# Fitting a helical minibinder to streptococcal BlpT

The site on the Streptococcus helicase BlpT poses a mixed chemical problem. Leucines and isoleucines lie among charged and polar side chains, partly on helices and partly on a loop near the end of the chain. A binder has to cover the oily groups without stranding the polar ones away from water.

The BlpT sequence: MDSIIIVQAKKLISEFHKSFARCQQSSPDYVRIQRNIREIQSTLERINKENNKSLIALEKFYQSTSLIIGLGAIKLDNETLDKWRSYDRFHFDNVKPKLKLYGPIVV

The starting design, an 80-residue minibinder with three helices: DEDDEDEEVSLSELVTNQLALAAAIFEAEAKELSSRAEKRELAEEMIEKFRDEVRRYPFSPEQVEAIISEFERRVEKILQ

A model of the two together, with the target as the first chain:
Amino acid sequence: MDSIIIVQAKKLISEFHKSFARCQQSSPDYVRIQRNIREIQSTLERINKENNKSLIALEKFYQSTSLIIGLGAIKLDNETLDKWRSYDRFHFDNVKPKLKLYGPIVV
Amino acid sequence: DEDDEDEEVSLSELVTNQLALAAAIFEAEAKELSSRAEKRELAEEMIEKFRDEVRRYPFSPEQVEAIISEFERRVEKILQ
Repeated sequence: MDSIIIVQAKKLISEFHKSFARCQQSSPDYVRIQRNIREIQSTLERINKENNKSLIALEKFYQSTSLIIGLGAIKLDNETLDKWRSYDRFHFDNVKPKLKLYGPIVV
Repeated sequence: DEDDEDEEVSLSELVTNQLALAAAIFEAEAKELSSRAEKRELAEEMIEKFRDEVRRYPFSPEQVEAIISEFERRVEKILQ
């Protein structure tokens, strides 16, 4: 099956990764985002199709990375921020509507 | 390896992961600050940014407030 969502996700994450790698920093947050990227790229290569496993993996990547960037814990140049915003829009428009969230909140 | 198209994302897991990561980020950033006033200012800023991130998910207003209250509790514990 040709999954437009998985193909586009791979493309946008790759573009973000190339820009992000040029920013190299020793901070823990840089390391966390770098790990997130490697993990999602590996997962999408393994599961190369749209199903709950790949969509959940994309959501976990998005949640962790979005939080680090959103809290202002890491400085990114404008190009890298633009690549992230492109993924953010894609994720919000295409991935989140397909996720099922269930169960009570436990805080 | 397994093709399980019915797997679902648990709200409890999402909330637990978000809270843990946000607290870890706050703790790391606060350690780089020397004064209690600076740490308090960071806390206030980070709580509002965390609220914005939580609102990106389909939680009810009551659920959002419960999540934010828990983050505030963890922030205060870190500042002790």

All structures and outcomes here were predicted by a model, and none was measured. Each trial made one or more swaps in the parent, the best design up to that point, and was compared with it.

## Trial 1: R56E

With R56E, the design was expected to be a much weaker binder. In the parent, R56 on helix 2 formed a salt bridge with target D88 and a hydrogen bond to target Y62. The variant could not be placed reliably, plausibly because glutamate brought a negative charge toward D88.

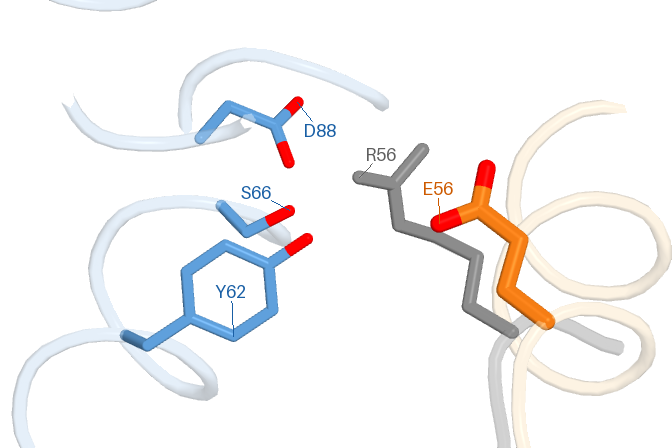
R56E near target Y62, S66 and D88, overlaid on the parent's pose, with the old side chain gray, the new one orange and target residues blue. In every panel, a dashed line is a polar contact in that particular model; a bond that most other predictions lack is treated as absent in the text.

## Trial 2: Q18R

Q18R gave what was expected to be a far weaker binder. The glutamine on helix 1 had only grazed target Q63 and L67, yet with arginine no dependable binding arrangement emerged. A long, charged side chain may have been hard to accommodate there.

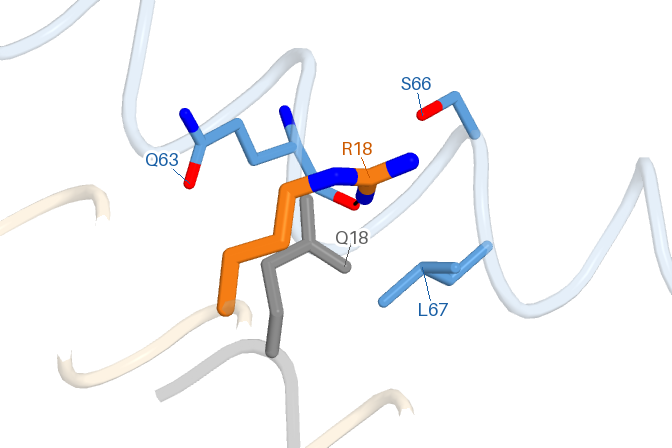
Q18R with target Q63, S66 and L67.

## Trial 3: E7L

The E7L variant was expected to be a much stronger binder and became the parent. E7, in helix 1, had lain against target I56 and made a backbone hydrogen bond to target N52. Leucine nestled against target N52, L55, K98 and L99, and its backbone paired with that of target K100.

Binder E8 also gained contact with target K100, while several contacts disappeared, including the salt bridge from binder E13 to target K60. An oily side chain probably suited these leucines and the lysine's carbon chain better than a carboxylate did.

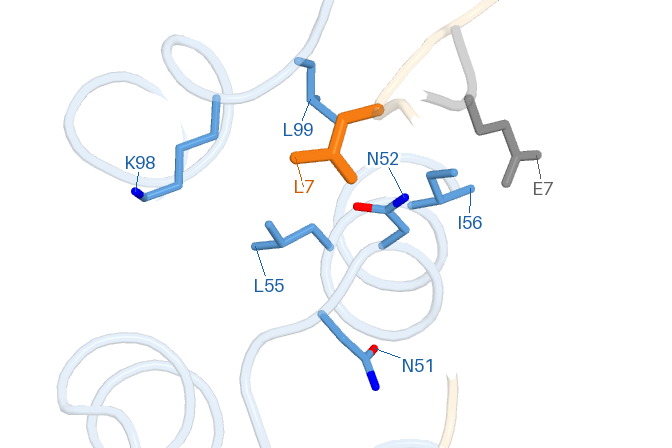
E7L with target N51, N52, L55, I56, K98 and L99, the old binder overlaid on the new pose.

## Trial 4: Y57M

A much weaker binder was expected from Y57M, so it was set aside. The tyrosine, in the loop after helix 2, had brushed target E59, Y62, Q63 and K96, whereas methionine brushed only Q63. Binder E13 regained its salt bridge, but binder S10 lost target Y102 and binder F50 lost target L71. In this setting, the broad ring may have helped seat the binder.

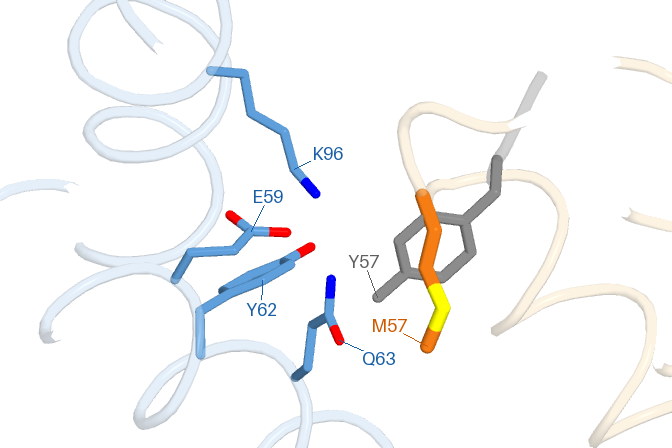
Y57M with target E59, Y62, Q63 and K96.

## Trial 5: A24T

A24T left the design expected to bind about as well as the parent, which was retained. The helix 1 alanine had only skimmed target R32, and threonine made no lasting contact, so little seemed to be at stake in this swap.

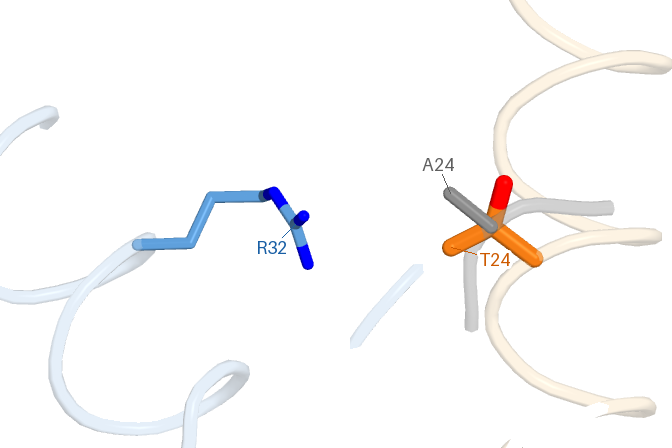
A24T with target R32.

## Trial 6: S10W

Carrying S10W, the design was expected to be a far weaker binder. The small helix 1 serine had rested against target Y102, and the tryptophan variant had no trustworthy placement. The large indole ring probably needed more room than this spot offered.

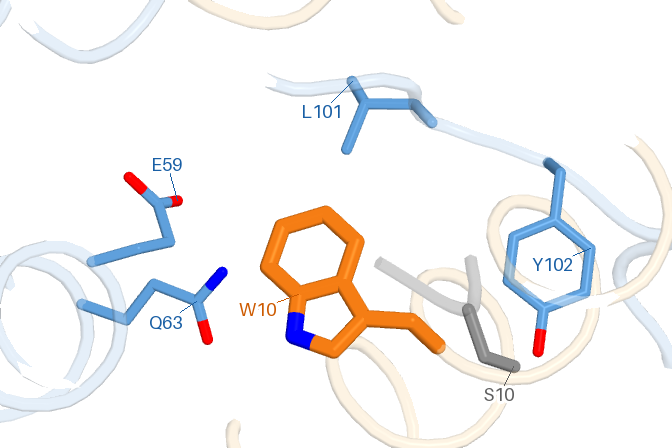
S10W overlaid on the parent's pose, with target E59, Q63, L101 and Y102.

## Trial 7: I68V

I68V produced a design expected to be a stronger binder, and it joined E7L in the parent. Neither isoleucine nor valine at this helix 3 position touched the target consistently, so the contacts did not explain the gain.

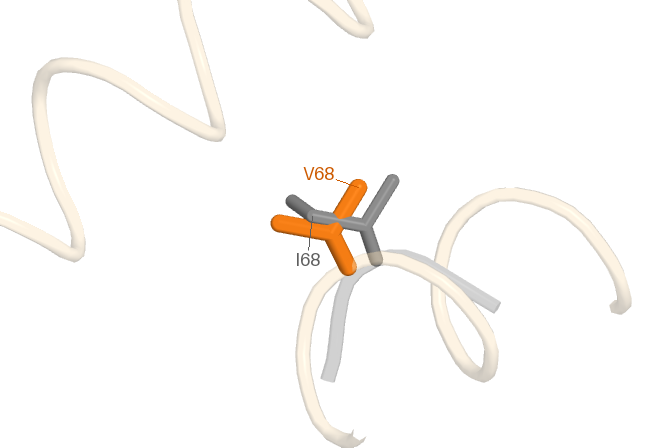
I68V, with no target residue near enough to be drawn.

## Trial 8: Q18A

The Q18A design was expected to be a much weaker binder and was dropped. In this parent, binder Q18 lay against target L67, which alanine could hardly reach. Taken with Q18R, this suggested that the position needed enough length to meet L67, without the bulk or charge of arginine.

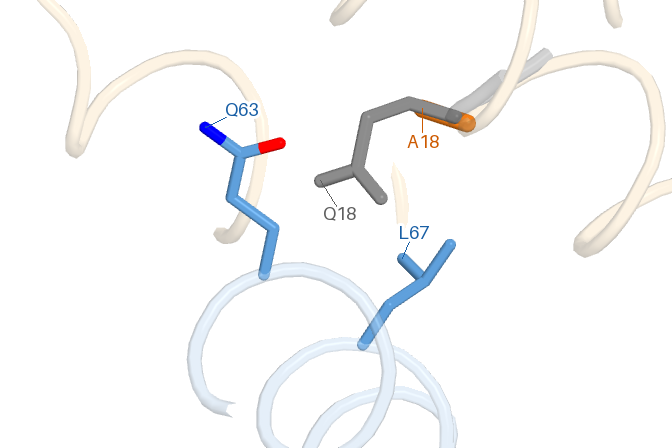
Q18A with target Q63 and L67.

## Trial 9: A24R/F59Y/E72R

Together, A24R/F59Y/E72R were expected to make a far weaker binder and were not kept. Binder R24 put a positive charge close to target R32, which alanine had merely skimmed. Loop residue 59 touched target I105 as either ring, and helix 3 residue 72 had no lasting target contact in either form.

Binder L11 gained target G103, while binder Q18 lost target L67. Repulsion from R32 was a plausible cause, but no swap was tested alone.

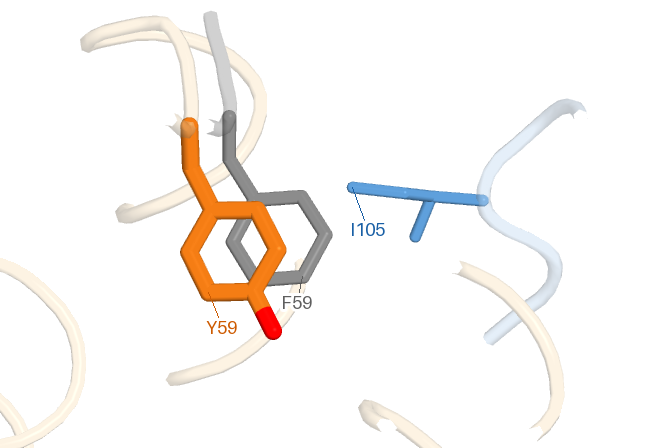
F59Y with target I105.

## Trial 10: E53L

E53L was expected to yield a weaker binder, and the parent stood. The helix 2 glutamate had hydrogen-bonded to target S66 while lying against target L67 and G70. Leucine kept the latter contacts and reached target L71, but gave up the hydrogen bond, and binder Q18 slipped off target L67. In this background, the added oily contact apparently did not repay those losses.

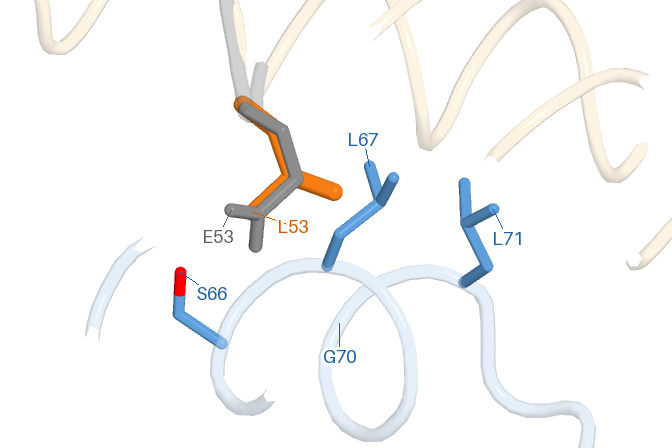
E53L with target S66, L67, G70 and L71.

## Trial 11: L11K

After L11K, a much weaker binder was expected. The helix 1 leucine had fitted against target L101, Y102 and I105. Lysine kept the backbone pairing with Y102 and still met L101 and I105, but no longer nestled against Y102. Farther away, binder L21 lost target R32 and binder F50 lost target L67. A charged tip was probably a poor match for this nonpolar stretch of the target's loop.

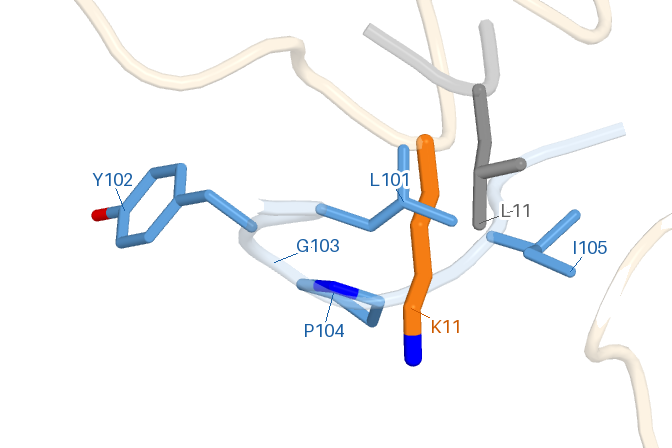
L11K with target L101, Y102, G103, P104 and I105.

## Trial 12: F50W

The design with F50W was expected to be a far weaker binder. From helix 2, phenylalanine had covered target L67 and L71, while the tryptophan version could not be positioned with confidence. Both side chains are aromatic, so the difficulty more likely lay in size and shape.

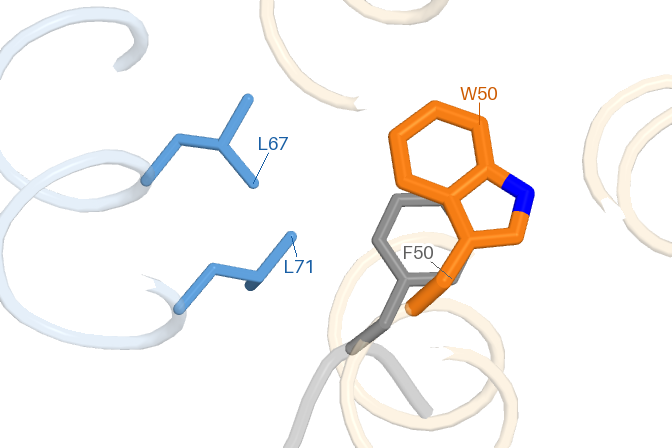
F50W with target L67 and L71.

## Trial 13: L21E

L21E led to a design expected to be a much weaker binder. The helix 1 leucine had lain against target R32, S64 and L67. Glutamate still touched L67, and added a salt bridge with R32 and a hydrogen bond to S64. Other contacts rearranged, with binder Q18 losing target L67 and binder Y57 losing target Q63.

The new polar bonds looked attractive, but a carboxylate must shed water to enter an interface. Next to a leucine, that cost may have exceeded the return.

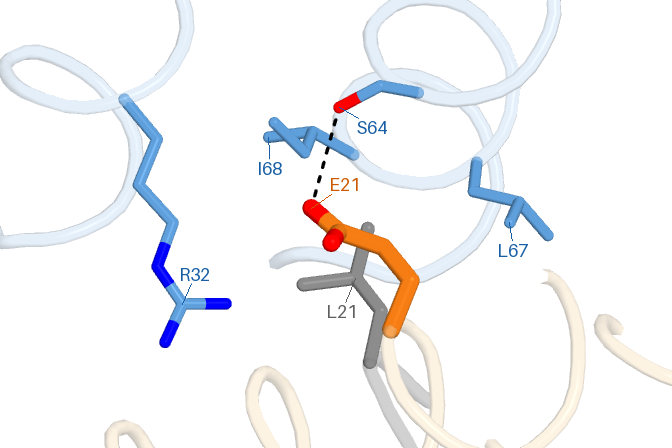
L21E with target R32, S64, L67 and I68.

## Trial 14: L14H

A far weaker binder was also expected with L14H. Leucine on helix 1 had leaned on target Q63, and histidine kept that contact while adding a hydrogen bond to it. The contacts alone did not explain the drop, though a rigid, polar ring may have fitted less well than leucine.

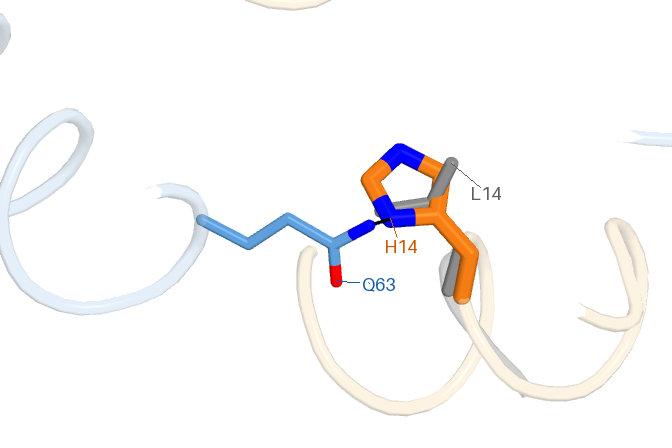
L14H with target Q63.

## Trial 15: S12A

With S12A, expected binding was essentially unchanged, and the swap was not adopted. The backbone of S12, in helix 1, had hydrogen-bonded to that of target P104, which alanine only grazed. Neither that bond nor the serine hydroxyl appeared to matter much.

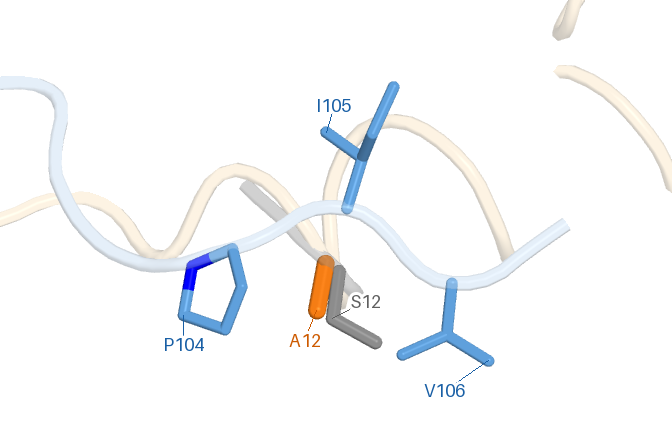
S12A with target P104, I105 and V106.

## Trial 16: F59R

F59R was expected to make the design a much weaker binder. Arginine still touched target I105, as the loop phenylalanine had. However, binder E8 lost target Y102, and binder V9 lost both its contact with target L101 and its backbone pairing with target K100. The nonpolar ring may have helped hold the target's loop against helix 1.

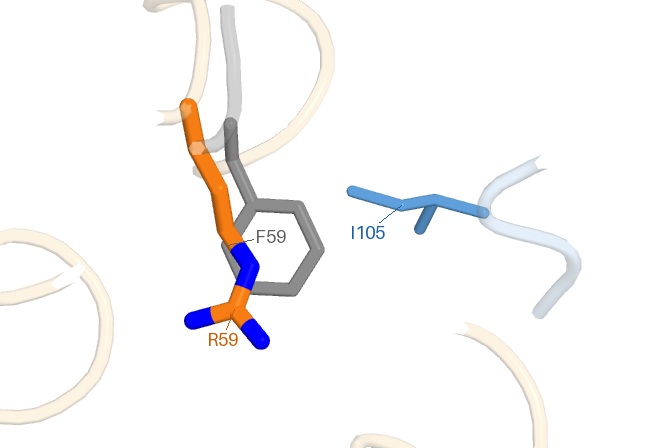
F59R with target I105.

## Trial 17: E29D/Q63L/A66V

The combination E29D/Q63L/A66V was expected to be a weaker binder and was discarded. Shortening binder E29 on helix 1 removed its contact with target A73 but left a negative charge near the target's D29. On helix 3, binder L63 met target I105 as glutamine had, and binder V66 settled against target V107, which alanine had only brushed.

Binder L21 lost target R32, and binder Y57 lost target Q63. The decline could not be assigned to any single swap.

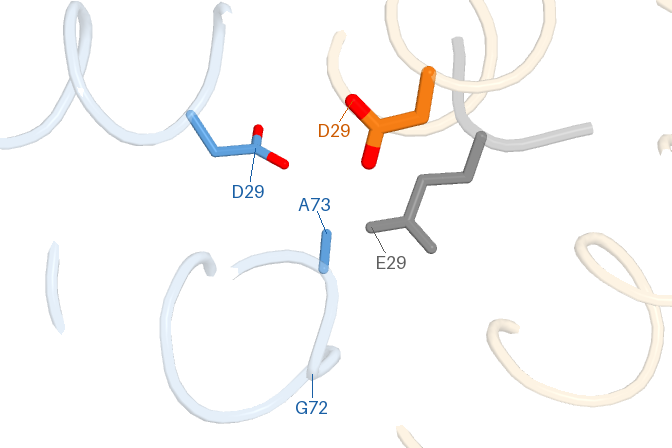
Binder E29D with target D29, G72 and A73.

## Trial 18: E29M/E53L/Y57M

With E29M/E53L/Y57M, the design was expected to be a stronger binder, and it replaced the parent. Binder M29 removed the negative charge near target D29, giving up contact with target A73 and lightly touching target L71 and G72. Binder L53 traded the hydrogen bond to target S66 for close contact with target S66, L67, G70 and L71. Binder M57 lay against target Q63, as tyrosine had.

The binder also shifted on the target. Its L7 and S10 gained target I56 and its L14 gained target E59, while its V9 lost target L101 and the backbone pairing with target K100 and Y102.

E53L and Y57M had each been unfavorable alone, the latter in an earlier parent. Relief of charge repulsion or the altered seating might have changed their value, but E29M was never tested alone, so the gain belonged to the combination.

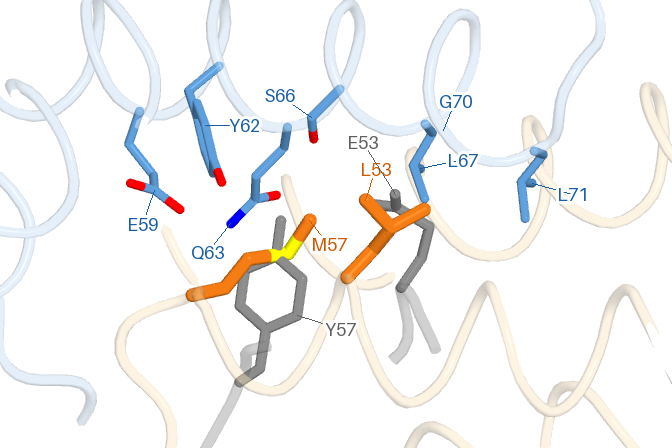
E53L and Y57M with target E59, Y62, Q63, S66, L67, G70 and L71.

## The resulting design

The best design overall carried E7L/E29M/E53L/Y57M/I68V. It had a confidently modelled interface and was expected to be a much stronger binder than the starting design.

Its sequence: DEDDEDLEVSLSELVTNQLALAAAIFEAMAKELSSRAEKRELAEEMIEKFRDLVRRMPFSPEQVEAIVSEFERRVEKILQ

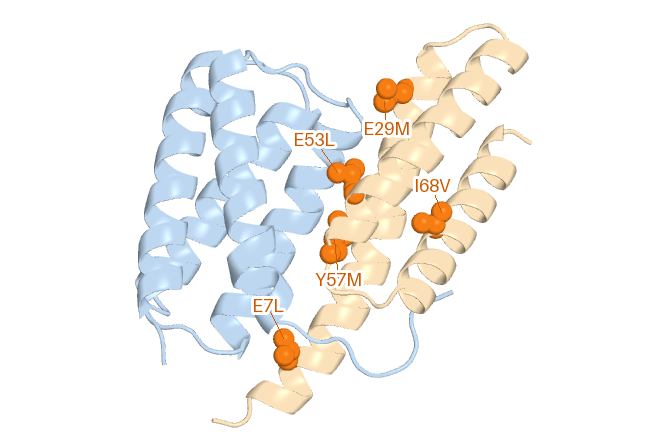
The final complex, with the target pale blue, the binder pale orange and side chains that differ from the start as orange spheres.

## What BlpT wants from a binder

The predictions favored nonpolar cover for two target regions. Around target L67 and L71, binder L21, I25, M46, F50 and finally L53 supplied it, with the medium-length Q18 alongside. Around target I56, L101 and I105, it came from binder L7, L11, V15 and F59. Leucine at binder position 7 gave the largest predicted gain from a single swap.

Between these regions, the predictions preferred leucine to histidine at binder position 14, and serine to tryptophan at position 10. They also favored keeping binder R56, whose positive charge paired with target D88. Leucine at binder position 53 and methionine at 57 were favored only in combination with methionine at 29.

The predictions disfavored charged replacements at binder positions 11, 21 and 59, an acid at 56, tryptophan at 50, and either arginine or alanine at 18. Like charges near target R32 and D29 also seemed worth avoiding, although that evidence came only from combined swaps. An added hydrogen bond or salt bridge did not make up for a lost leucine at binder position 14 or 21.